The surface this antibody Fv covers on its target, a peptidylprolyl isomerase from Dikarya, combines aromatic side chains from strands and helices with loops bearing prolines, valines and basic residues. All structures and binding changes described here are predictions of a computational model, and none has been observed in an experiment.

Target sequence, possibly one domain of the protein: MLVQGVTVDIFEHGDREHYPKKNDIIVIHYDGFLLDPTQPDSKGSKVDSSHDRNEPFRTPICVGKVIKGWDEGIPQLSKGSKARLTITPDYGYGSRGFPPVIPPNASLIFDVELLDIK

Starting Fv: VH: EVQLVQSGAEVKKPGSSVKVSCKASGGIFSDYYYSWVRQAPGQGLEWMGAIDAEDGKTNYAQKFQGRVTITADESTSTAYMELSSLRSEDTAVYYCAREAEDSQALEYWGQGTLVTVSS VL: NFMLTQPHSVSESPGKTVTISCTRSSGDIGKWAVQWYQQRPGSAPTTVIYENNKRPSGVPDRFSGSIDSSSNSASLTISGLKTEDEADYYCQSVDVLVFHMVFGGGTKLTVL

Predicted structure:
């Protein structure tokens, strides 16, 4: 089956009660990777991680402040969820990428933990 | 050769709006992000926002969210920046800039447009 | 969002070396490209360093850039200072996750 946009694989369901809505501020930990099917869990080169700074990331959601794969994937998670987002280039950084870290046409893996919704 | 040519200086009253144009030549207009950066007299550079000329998607610095509108017209290869509800502290030189081919550097800059807001 | 902090001014004599710092308030400075711009009075900025340490064509090799991950900072180093190097210098970085650019506050370099 071809993946379109973003695929969300939930490892741990959160409270199944509180889901992010447009303009909510999410508080989230993440590890981001280039997708590489030849690697364990398809995780290629690491592109960014909130864990490397010991500080959760905070952003408004569903308002175009982050890549489309986040705006469409994160609202599927309840507070406390741990999940993997698999993101196509069209929902990520596109044909342009974001050099030098994100090459053109890169698919992405994000492992995320939704800590809070404000 | 890439050139960005901006519209001329403007004098505006508080509470009004200004719209600055930036005509690009060289390269394919829709292939690039175009940023707007302003500089108040004696002050530093301040990024206002950008537009992806391909799909018209914009990103604005939080400070300008709600007052700035950036648009692009592919048929004329022109980006626009409109700033509303002008105040005296909006007096600045407004630059448009295009990203480099292979990086996020702002490689090409317009000549700047002075906008003066005074009563 | 994050901030980039630069010293307000630096000065040094011709022929000497100066270093201008740029400290990122949050997020790892080494993860995202840092650019440096030179701006002379009345002119648009020009790029002197891109992608942390690369020089555009025409920029002399006495301009160099570096990253120090332990202090979360970037540096612009200008050796063999010339009077024409007197200008304002801005660092700039990005947050790719939110597609924002941020400039440092700028450093006025005086060559005495």
């Amino acid at each position: 089956m071809l993946v379109q946009g973003v695929t969300v694989d939930i490892f741990e369901h959160g409270d199944r009660e509180h889901y992010p809505k447009k303009n909510d501020i999410i508080v989230i930990h993440y590890d981001g990777f280039l997708l590489d099917p030849t690697q364990p869990d398809s995780k290629g080169s690491k592109v960014d991680s909130s864990h490397d700074r010991n500080e959760p990331f905070r952003t408004p959601i569903c308002v175009g402040k982050v890549i489309k794969g986040w705006d469409e994937g994160i609202p599927q998670l309840s507070k406390g969820s741990k999940a993997r987002l698999t993101i196509t280039p069209d929902y990520g950084y596109g044909s342009r990428g974001f050099p030098p870290v994100i090459p053109p046409n890169a698919s992405l893996i994000f492992d995320v933990e939704l800590l809070d919704i404000k | 050769e890439v050139q960005l040519v901006q519209s001329g200086a403007e004098v505006k009253k508080p509470g009004s709006s200004v719209k600055v144009s930036c005509k690009a030549s060289g390269g394919i207009f829709s292939d690039y992000y175009y940023s707007w950066v302003r500089q108040a007299p004696g002050q530093g550079l301040e990024w206002m926002g950008a537009i992806d000329a391909e799909d018209g998607k914009t990103n604005y610095a939080q400070k300008f969210q709600g007052r700035v509108t950036i648009t692009a017209d592919e048929s004329t290869s022109t980006a626009y920046m409109e700033l509303s509800s002008l105040r005296s502290e909006d007096t600045a030189v407004y630059y448009c800039a295009r990203e480099a081919e292979d990086s996020q550097a702002l490689e090409y800059w317009g000549q700047g447009t002075l906008v003066t807001v005074s009563s | 969002n994050f901030m980039l902090t630069q010293p307000h001014s630096v000065s040094e004599s011709p022929g000497k070396t100066v270093t201008i710092s740029c400290t990122r308030s949050s997020g790892d400075i080494g993860k995202w490209a840092v650019q440096w711009y030179q701006q002379r009075p009345g002119s648009a900025p020009t790029t002197v360093i891109y992608e942390n340490n690369k020089r555009p064509s025409g920029v002399p090799d006495r301009f160099s850039g570096s990253i120090d991950s332990s202090s979360n900072s970037a540096s612009l180093t200008i050796s063999g200072l010339k009077t024409e190097d007197e200008a304002d210098y801005y660092c700039q970085s990005v947050d790719v996750l939110v597609f924002h650019m941020v400039f440092g506050g700028g450093t006025k370099l005086t060559v005495l």

Heavy- and light-chain residues carry the prefixes H: and L:, and residues without a prefix belong to the target. Numbering is sequential along each chain. Each round modifies the incumbent, the best design so far, and is judged against it.

Round 1 makes L:p.Leu97Met in CDR-L3, which is expected to enhance affinity. The starting design cannot be placed reliably on the target, whereas the variant settles with L:Met97 against Tyr30, Phe57, Trp70 and Phe110. A flexible, unbranched side chain with a polarizable sulfur plausibly fits among these rings better than leucine does. The variant becomes the incumbent.

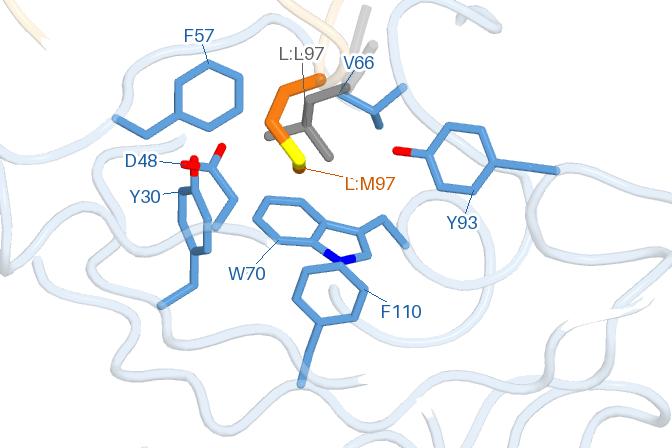
L:p.Leu97Met with Tyr30, Phe57, Trp70 and Phe110, showing the old side chain in gray, the new one in orange and target residues in blue. Dashes in these pictures mark polar contacts in a single prediction; only those that persist from model to model count as bonds in the text.

In round 2, the neighboring substitution L:p.Val96Phe leaves expected affinity about the same. Valine rests against Tyr93 and Phe98, and phenylalanine keeps both while also reaching Asp48. There seems to be room for a larger hydrophobic group but no reward for it, so valine stays.

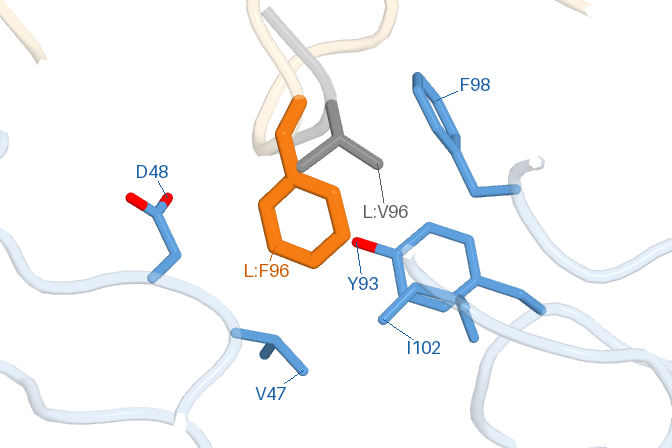
L:p.Val96Phe beside Asp48, Tyr93 and Phe98.

Round 3 tries H:p.Asp52Trp in CDR-H2, with no appreciable change in expected affinity. The aspartate's salt bridge to Arg96 gives way to tryptophan packing against that arginine, and the backbone hydrogen bond from H:Asp31 to Arg96 disappears. The new packing may roughly repay the lost polar contacts. The incumbent stands.

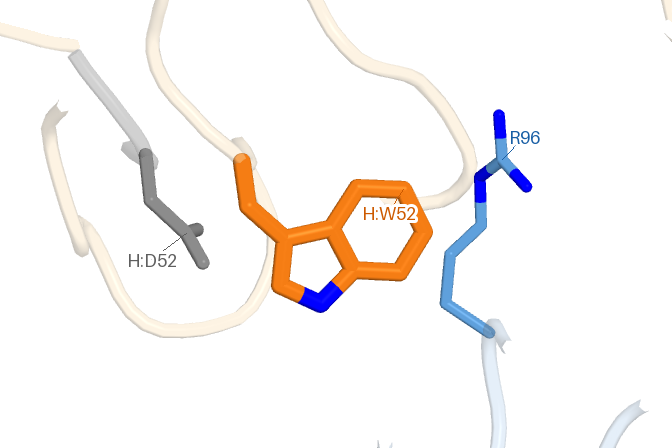
H:p.Asp52Trp next to Arg96.

L:p.Val96Thr, in round 4, is expected to reduce affinity and is dropped. The variant has no dependable modelled placement, so its contacts cannot be read. Threonine has nearly the shape of valine but swaps a methyl for a hydroxyl, which probably sits poorly against Tyr93 and Phe98. Since phenylalanine is tolerated, hydrophobicity appears to matter more here than size.

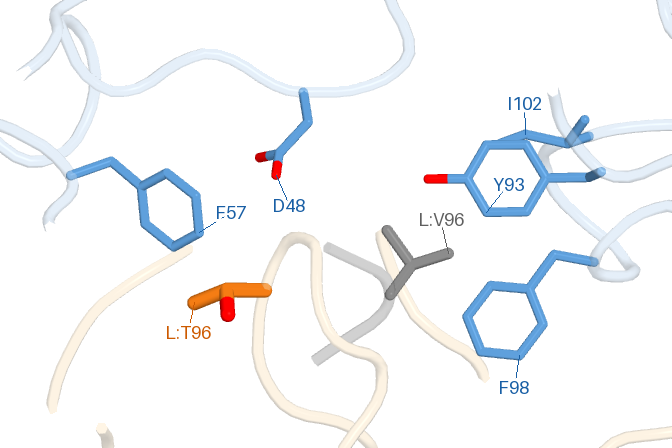
L:p.Val96Thr laid onto the earlier design's pose, with Asp48, Tyr93 and Phe98.

Round 5 brings L:p.Phe99Leu to CDR-L3, and expected affinity holds steady. Phenylalanine lies against Tyr93, while leucine touches both Tyr93 and Phe98. An aliphatic group apparently serves as well as a ring on this nonpolar patch, but it offers no clear advantage and phenylalanine is retained.

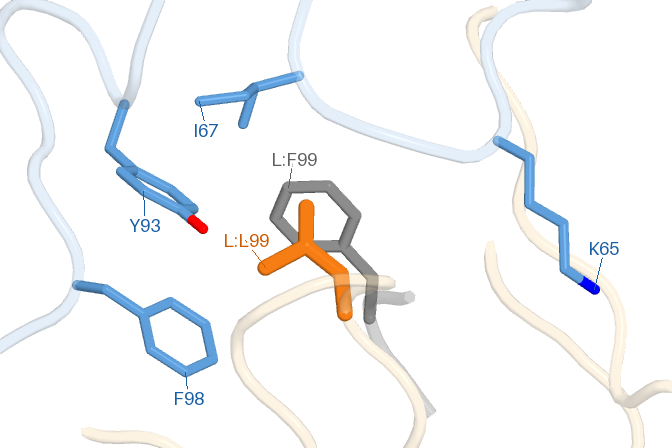
L:p.Phe99Leu among Lys65, Ile67, Tyr93 and Phe98.

For H:p.Asp52Glu in round 6, affinity is expected to be essentially unchanged. Although it keeps the charge, the longer side chain loses the Arg96 salt bridge and finds no lasting partner. The H:Asp31 backbone bond to Arg96 also goes, while L:Trp32 gains contact with Ile102. Both replacements of H:Asp52 suggest that its salt bridge is dispensable, though neither displaces the incumbent.

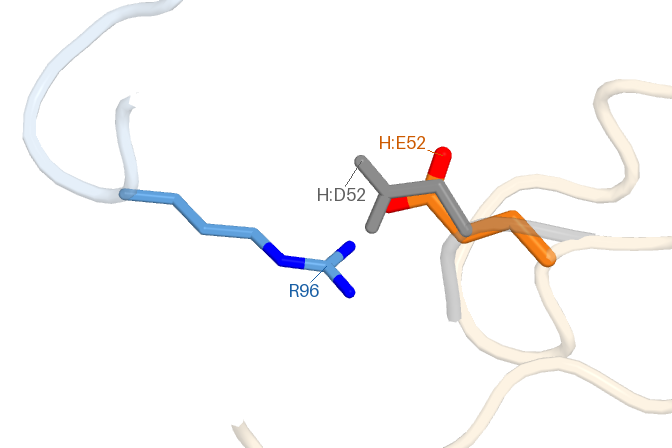
H:p.Asp52Glu shown with Arg96.

Round 7 combines H:p.Tyr33Ile/L:p.Trp32Tyr, in CDR-H1 and CDR-L1, and the pair is expected to enhance affinity. H:Ile33 leans on Arg96, as the tyrosine before it does. In the light chain, tryptophan's packing against Val47, Asp48 and Val101 is exchanged for a hydrogen bond from L:Tyr32 to Asp48. A smaller ring may suit this partly polar spot, but the effects of the two substitutions cannot be separated. Both are carried forward.

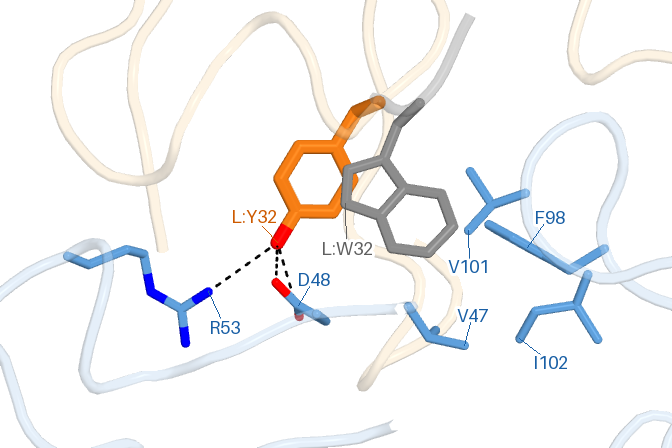
L:p.Trp32Tyr with Val47, Asp48, Arg53 and Val101.

With L:p.His100Asp in CDR-L3, round 8 is expected to enhance affinity and supplies the new incumbent. Histidine has no persistent contact with the target, whereas aspartate forms a salt bridge with Lys65, which also gains a hydrogen bond from H:Asn59. A carboxylate is a natural partner for this loop lysine, although the benefit could also come from removing the histidine.

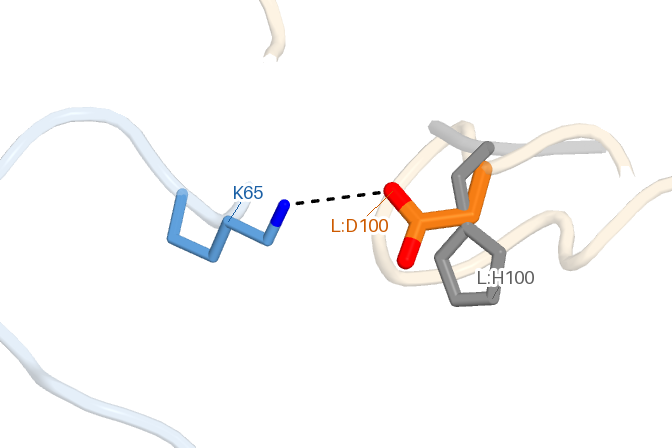
L:p.His100Asp beside Lys65.

Round 9 changes the same position with L:p.Asp100Gln, and little difference in affinity is expected. The salt bridge is lost, along with the contacts of H:Asn59 and L:Val98 with Lys65 and of L:Val96 with Asp48, while L:Phe99 picks up Val66. That a neutral side chain does about as well suggests the previous gain owes more to replacing histidine than to charge pairing alone. Aspartate remains.

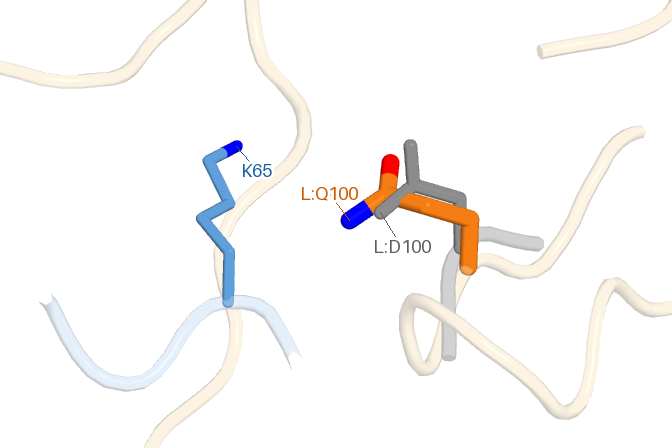
L:p.Asp100Gln next to Lys65.

In round 10, L:p.Tyr32Phe is expected to be neutral for affinity. In the incumbent, the tyrosine hydrogen-bonds to Asp48 and Arg53 and also presses against Asp48. Phenylalanine preserves only the packing, which implies that the ring contributes more than the hydroxyl. Tyrosine is kept.

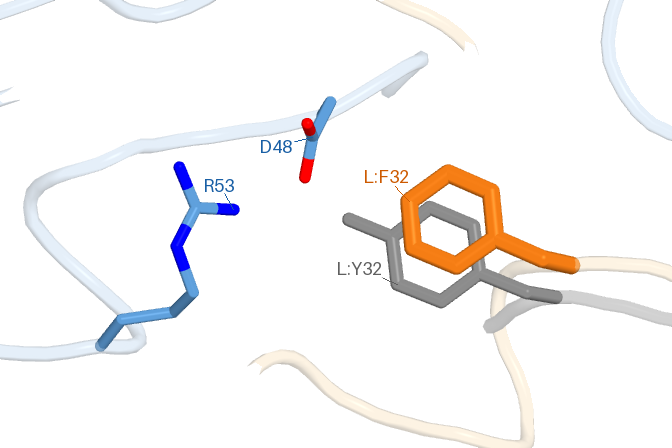
L:p.Tyr32Phe with Asp48 and Arg53.

Round 11 places L:p.Gly27Asp in CDR-L1, where it is expected to reduce affinity. Glycine only grazes Arg53. Aspartate packs against that arginine and forms a salt bridge with it, but also comes close to the target's Asp48 and Asp52. Elsewhere, L:Tyr32 loses its packing with Asp48 and L:Val96 gains Ile102. Repulsion between carboxylates probably outweighs the new bridge, and glycine stays.

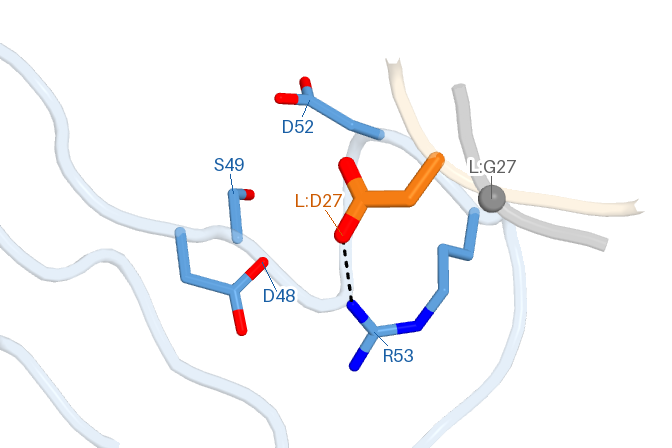
L:p.Gly27Asp among the target's Asp48, Ser49, Asp52 and Arg53.

Round 12 pairs H:p.Asn59Asp/L:p.Lys31Trp, in CDR-H2 and CDR-L1, and is expected to reduce affinity sharply. H:Asp59 fails to keep the asparagine's hydrogen bond to Lys65. Where L:Lys31 merely brushes Lys46 and Val101, tryptophan lies against the target's Lys46, Asp48 and Asp52. L:Tyr32 and L:Val96 lose their packing with Asp48, and L:Phe99 loses Phe98. A bulky ring on this charged stretch may unsettle its neighbors, but either substitution could be responsible. Neither is adopted.

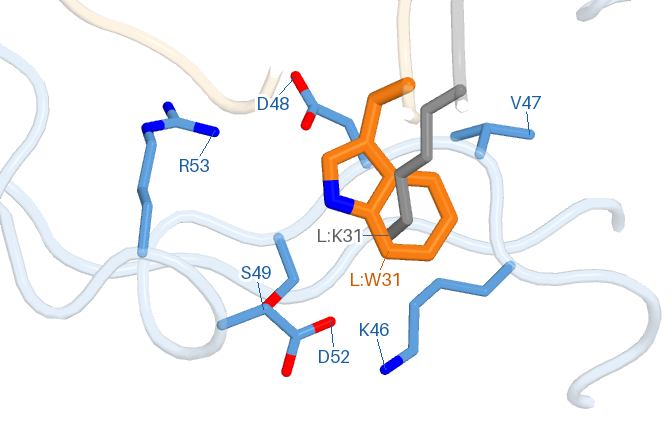
L:p.Lys31Trp with the target's Lys46, Val47, Asp48 and Asp52.

H:p.Lys57Asn, the CDR-H2 substitution of round 13, is expected to reduce affinity. Lysine makes only glancing contact with Gly64, and asparagine makes none that lasts, a difference that hardly explains the result. The H:Asn59 bond to Lys65 and the packing of L:Tyr32 and L:Val96 against Asp48 also vanish, so the effect may be indirect. The incumbent keeps its lysine.

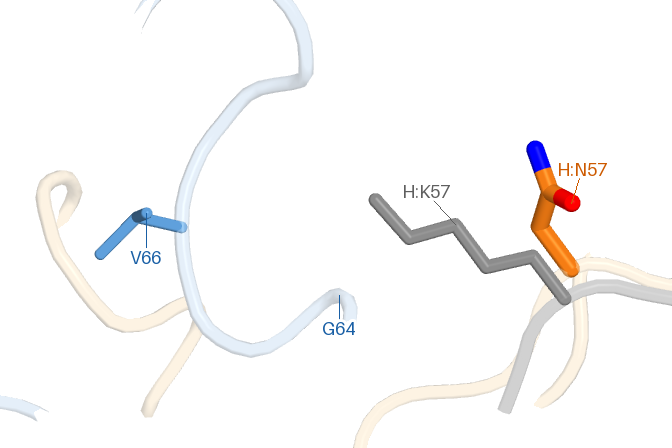
H:p.Lys57Asn near Gly64 and Val66.

Round 14 tests H:p.Ile33Glu, which is expected to reduce affinity. Glutamate retains the packing against Arg96 and adds a salt bridge to it, and L:Lys31 gains a hydrogen bond to the Lys46 backbone. These contacts do not account for the loss. One possibility is that stripping water from the carboxylate costs more than the bridge returns. Isoleucine remains.

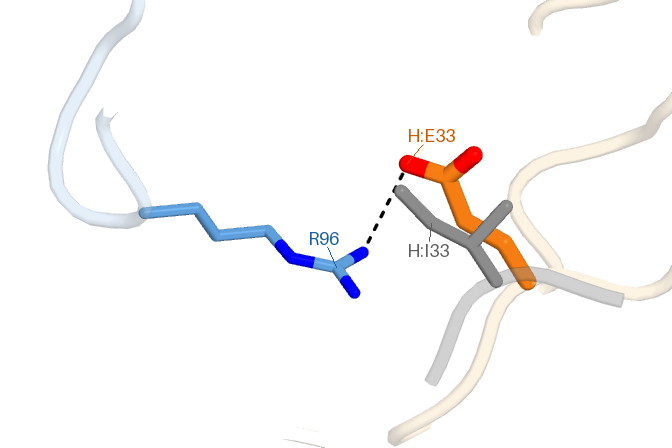
H:p.Ile33Glu beside Arg96.

For L:p.Tyr32Arg/L:p.Asp100Trp in round 15, a large reduction in affinity is expected. Arginine replaces the tyrosine's hydrogen bonds and packing with a salt bridge to Asp48, but brings its positive charge near Arg53. Tryptophan gives up the Lys65 salt bridge without finding a stable contact, and the H:Asn59 bond to Lys65 goes too. Charge repulsion and misplaced bulk are both plausible causes, in unknown shares. The pair is set aside.

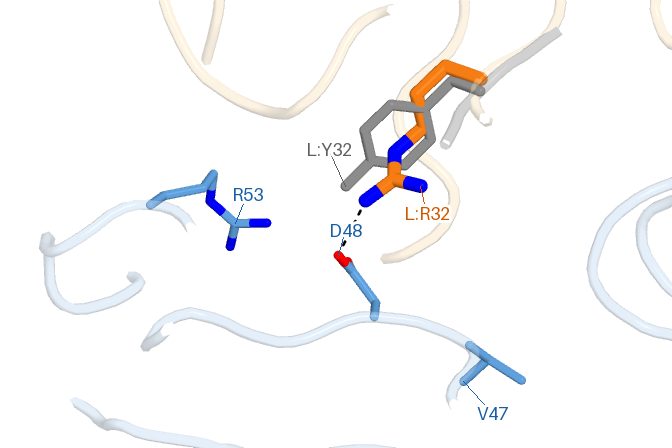
L:p.Tyr32Arg with Val47, Asp48 and Arg53.

Round 16 makes L:p.Ala33Gly in CDR-L1 and is expected to enhance affinity greatly. Alanine touches Pro100, while glycine has no sustained target contact of its own. Nearby, however, L:Lys31 gains a hydrogen bond to the Lys46 backbone and packing against Val47 and Val101. L:Tyr32 lets go of Asp48, and H:Asn59 of Lys65. Removing the methyl group may give the loop the room or backbone freedom to seat itself more favorably. The substitution is kept.

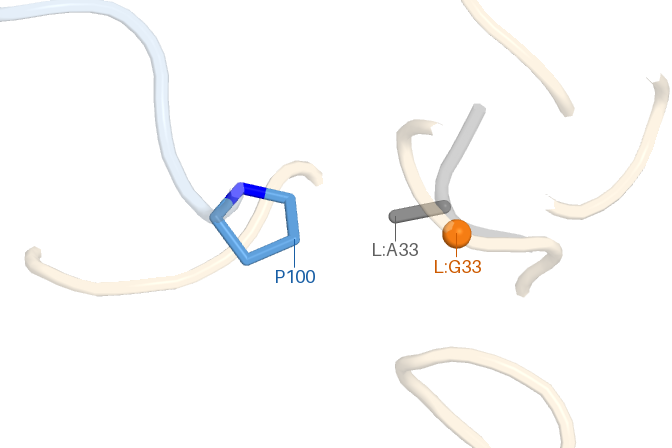
L:p.Ala33Gly next to Pro100.

The best design of the series carries H:p.Tyr33Ile/L:p.Trp32Tyr/L:p.Ala33Gly/L:p.Leu97Met/L:p.His100Asp. Together these are expected to enhance affinity far beyond that of the start, and the interface is modelled with confidence.

Its sequence: VH: EVQLVQSGAEVKKPGSSVKVSCKASGGIFSDYIYSWVRQAPGQGLEWMGAIDAEDGKTNYAQKFQGRVTITADESTSTAYMELSSLRSEDTAVYYCAREAEDSQALEYWGQGTLVTVSS VL: NFMLTQPHSVSESPGKTVTISCTRSSGDIGKYGVQWYQQRPGSAPTTVIYENNKRPSGVPDRFSGSIDSSSNSASLTISGLKTEDEADYYCQSVDVMVFDMVFGGGTKLTVL

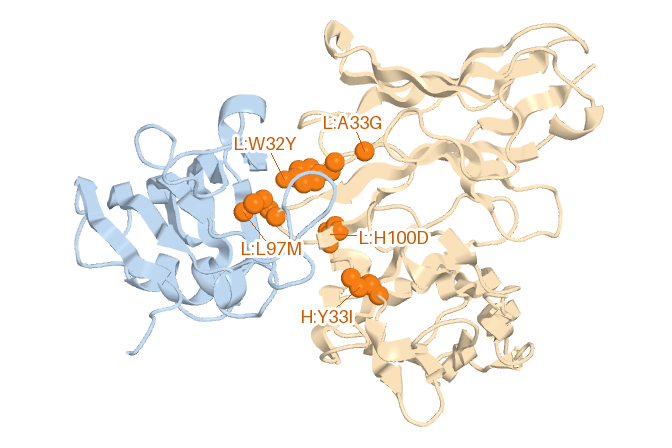
The whole final complex, with the target in pale blue, the binder in pale orange and side chains that differ from the start as orange spheres.

Against this target, the predictions favor a hydrophobic CDR-L3 at the heart of the interface. L:Met97 lies among Tyr30, Phe57, Trp70 and Phe110, L:Val98 meets Phe57 and Lys65, and L:Val96 and L:Phe99 cover Tyr93 and Phe98. The latter two positions each accept another nonpolar side chain. In CDR-L1, the favored arrangement is glycine at L:33, a single aromatic ring at L:32 and lysine at L:31. In the best design, L:Tyr32 bonds to the Val47 backbone and rests against Phe98, Pro100 and Val101.

Around this core, the predictions favor aspartate or glutamine at L:100 near Lys65, isoleucine over glutamate at H:33 against Arg96, and lysine at H:57, which ends up bonded to the Gly64 backbone. H:Asp52 pairs with Arg96 but tolerates replacement. H:Gln104 and L:Glu51 also contact the loop from Phe98 to Pro100, though their preferences are untested.

The predictions disfavor a polar group at L:96 and an acid at L:27 near the target's aspartates. On the weaker evidence of paired substitutions, they also argue against tryptophan at L:31 or L:100, arginine at L:32 and aspartate at H:59. Overall, they reward nonpolar fit and a well-seated CDR-L1 more reliably than added salt bridges.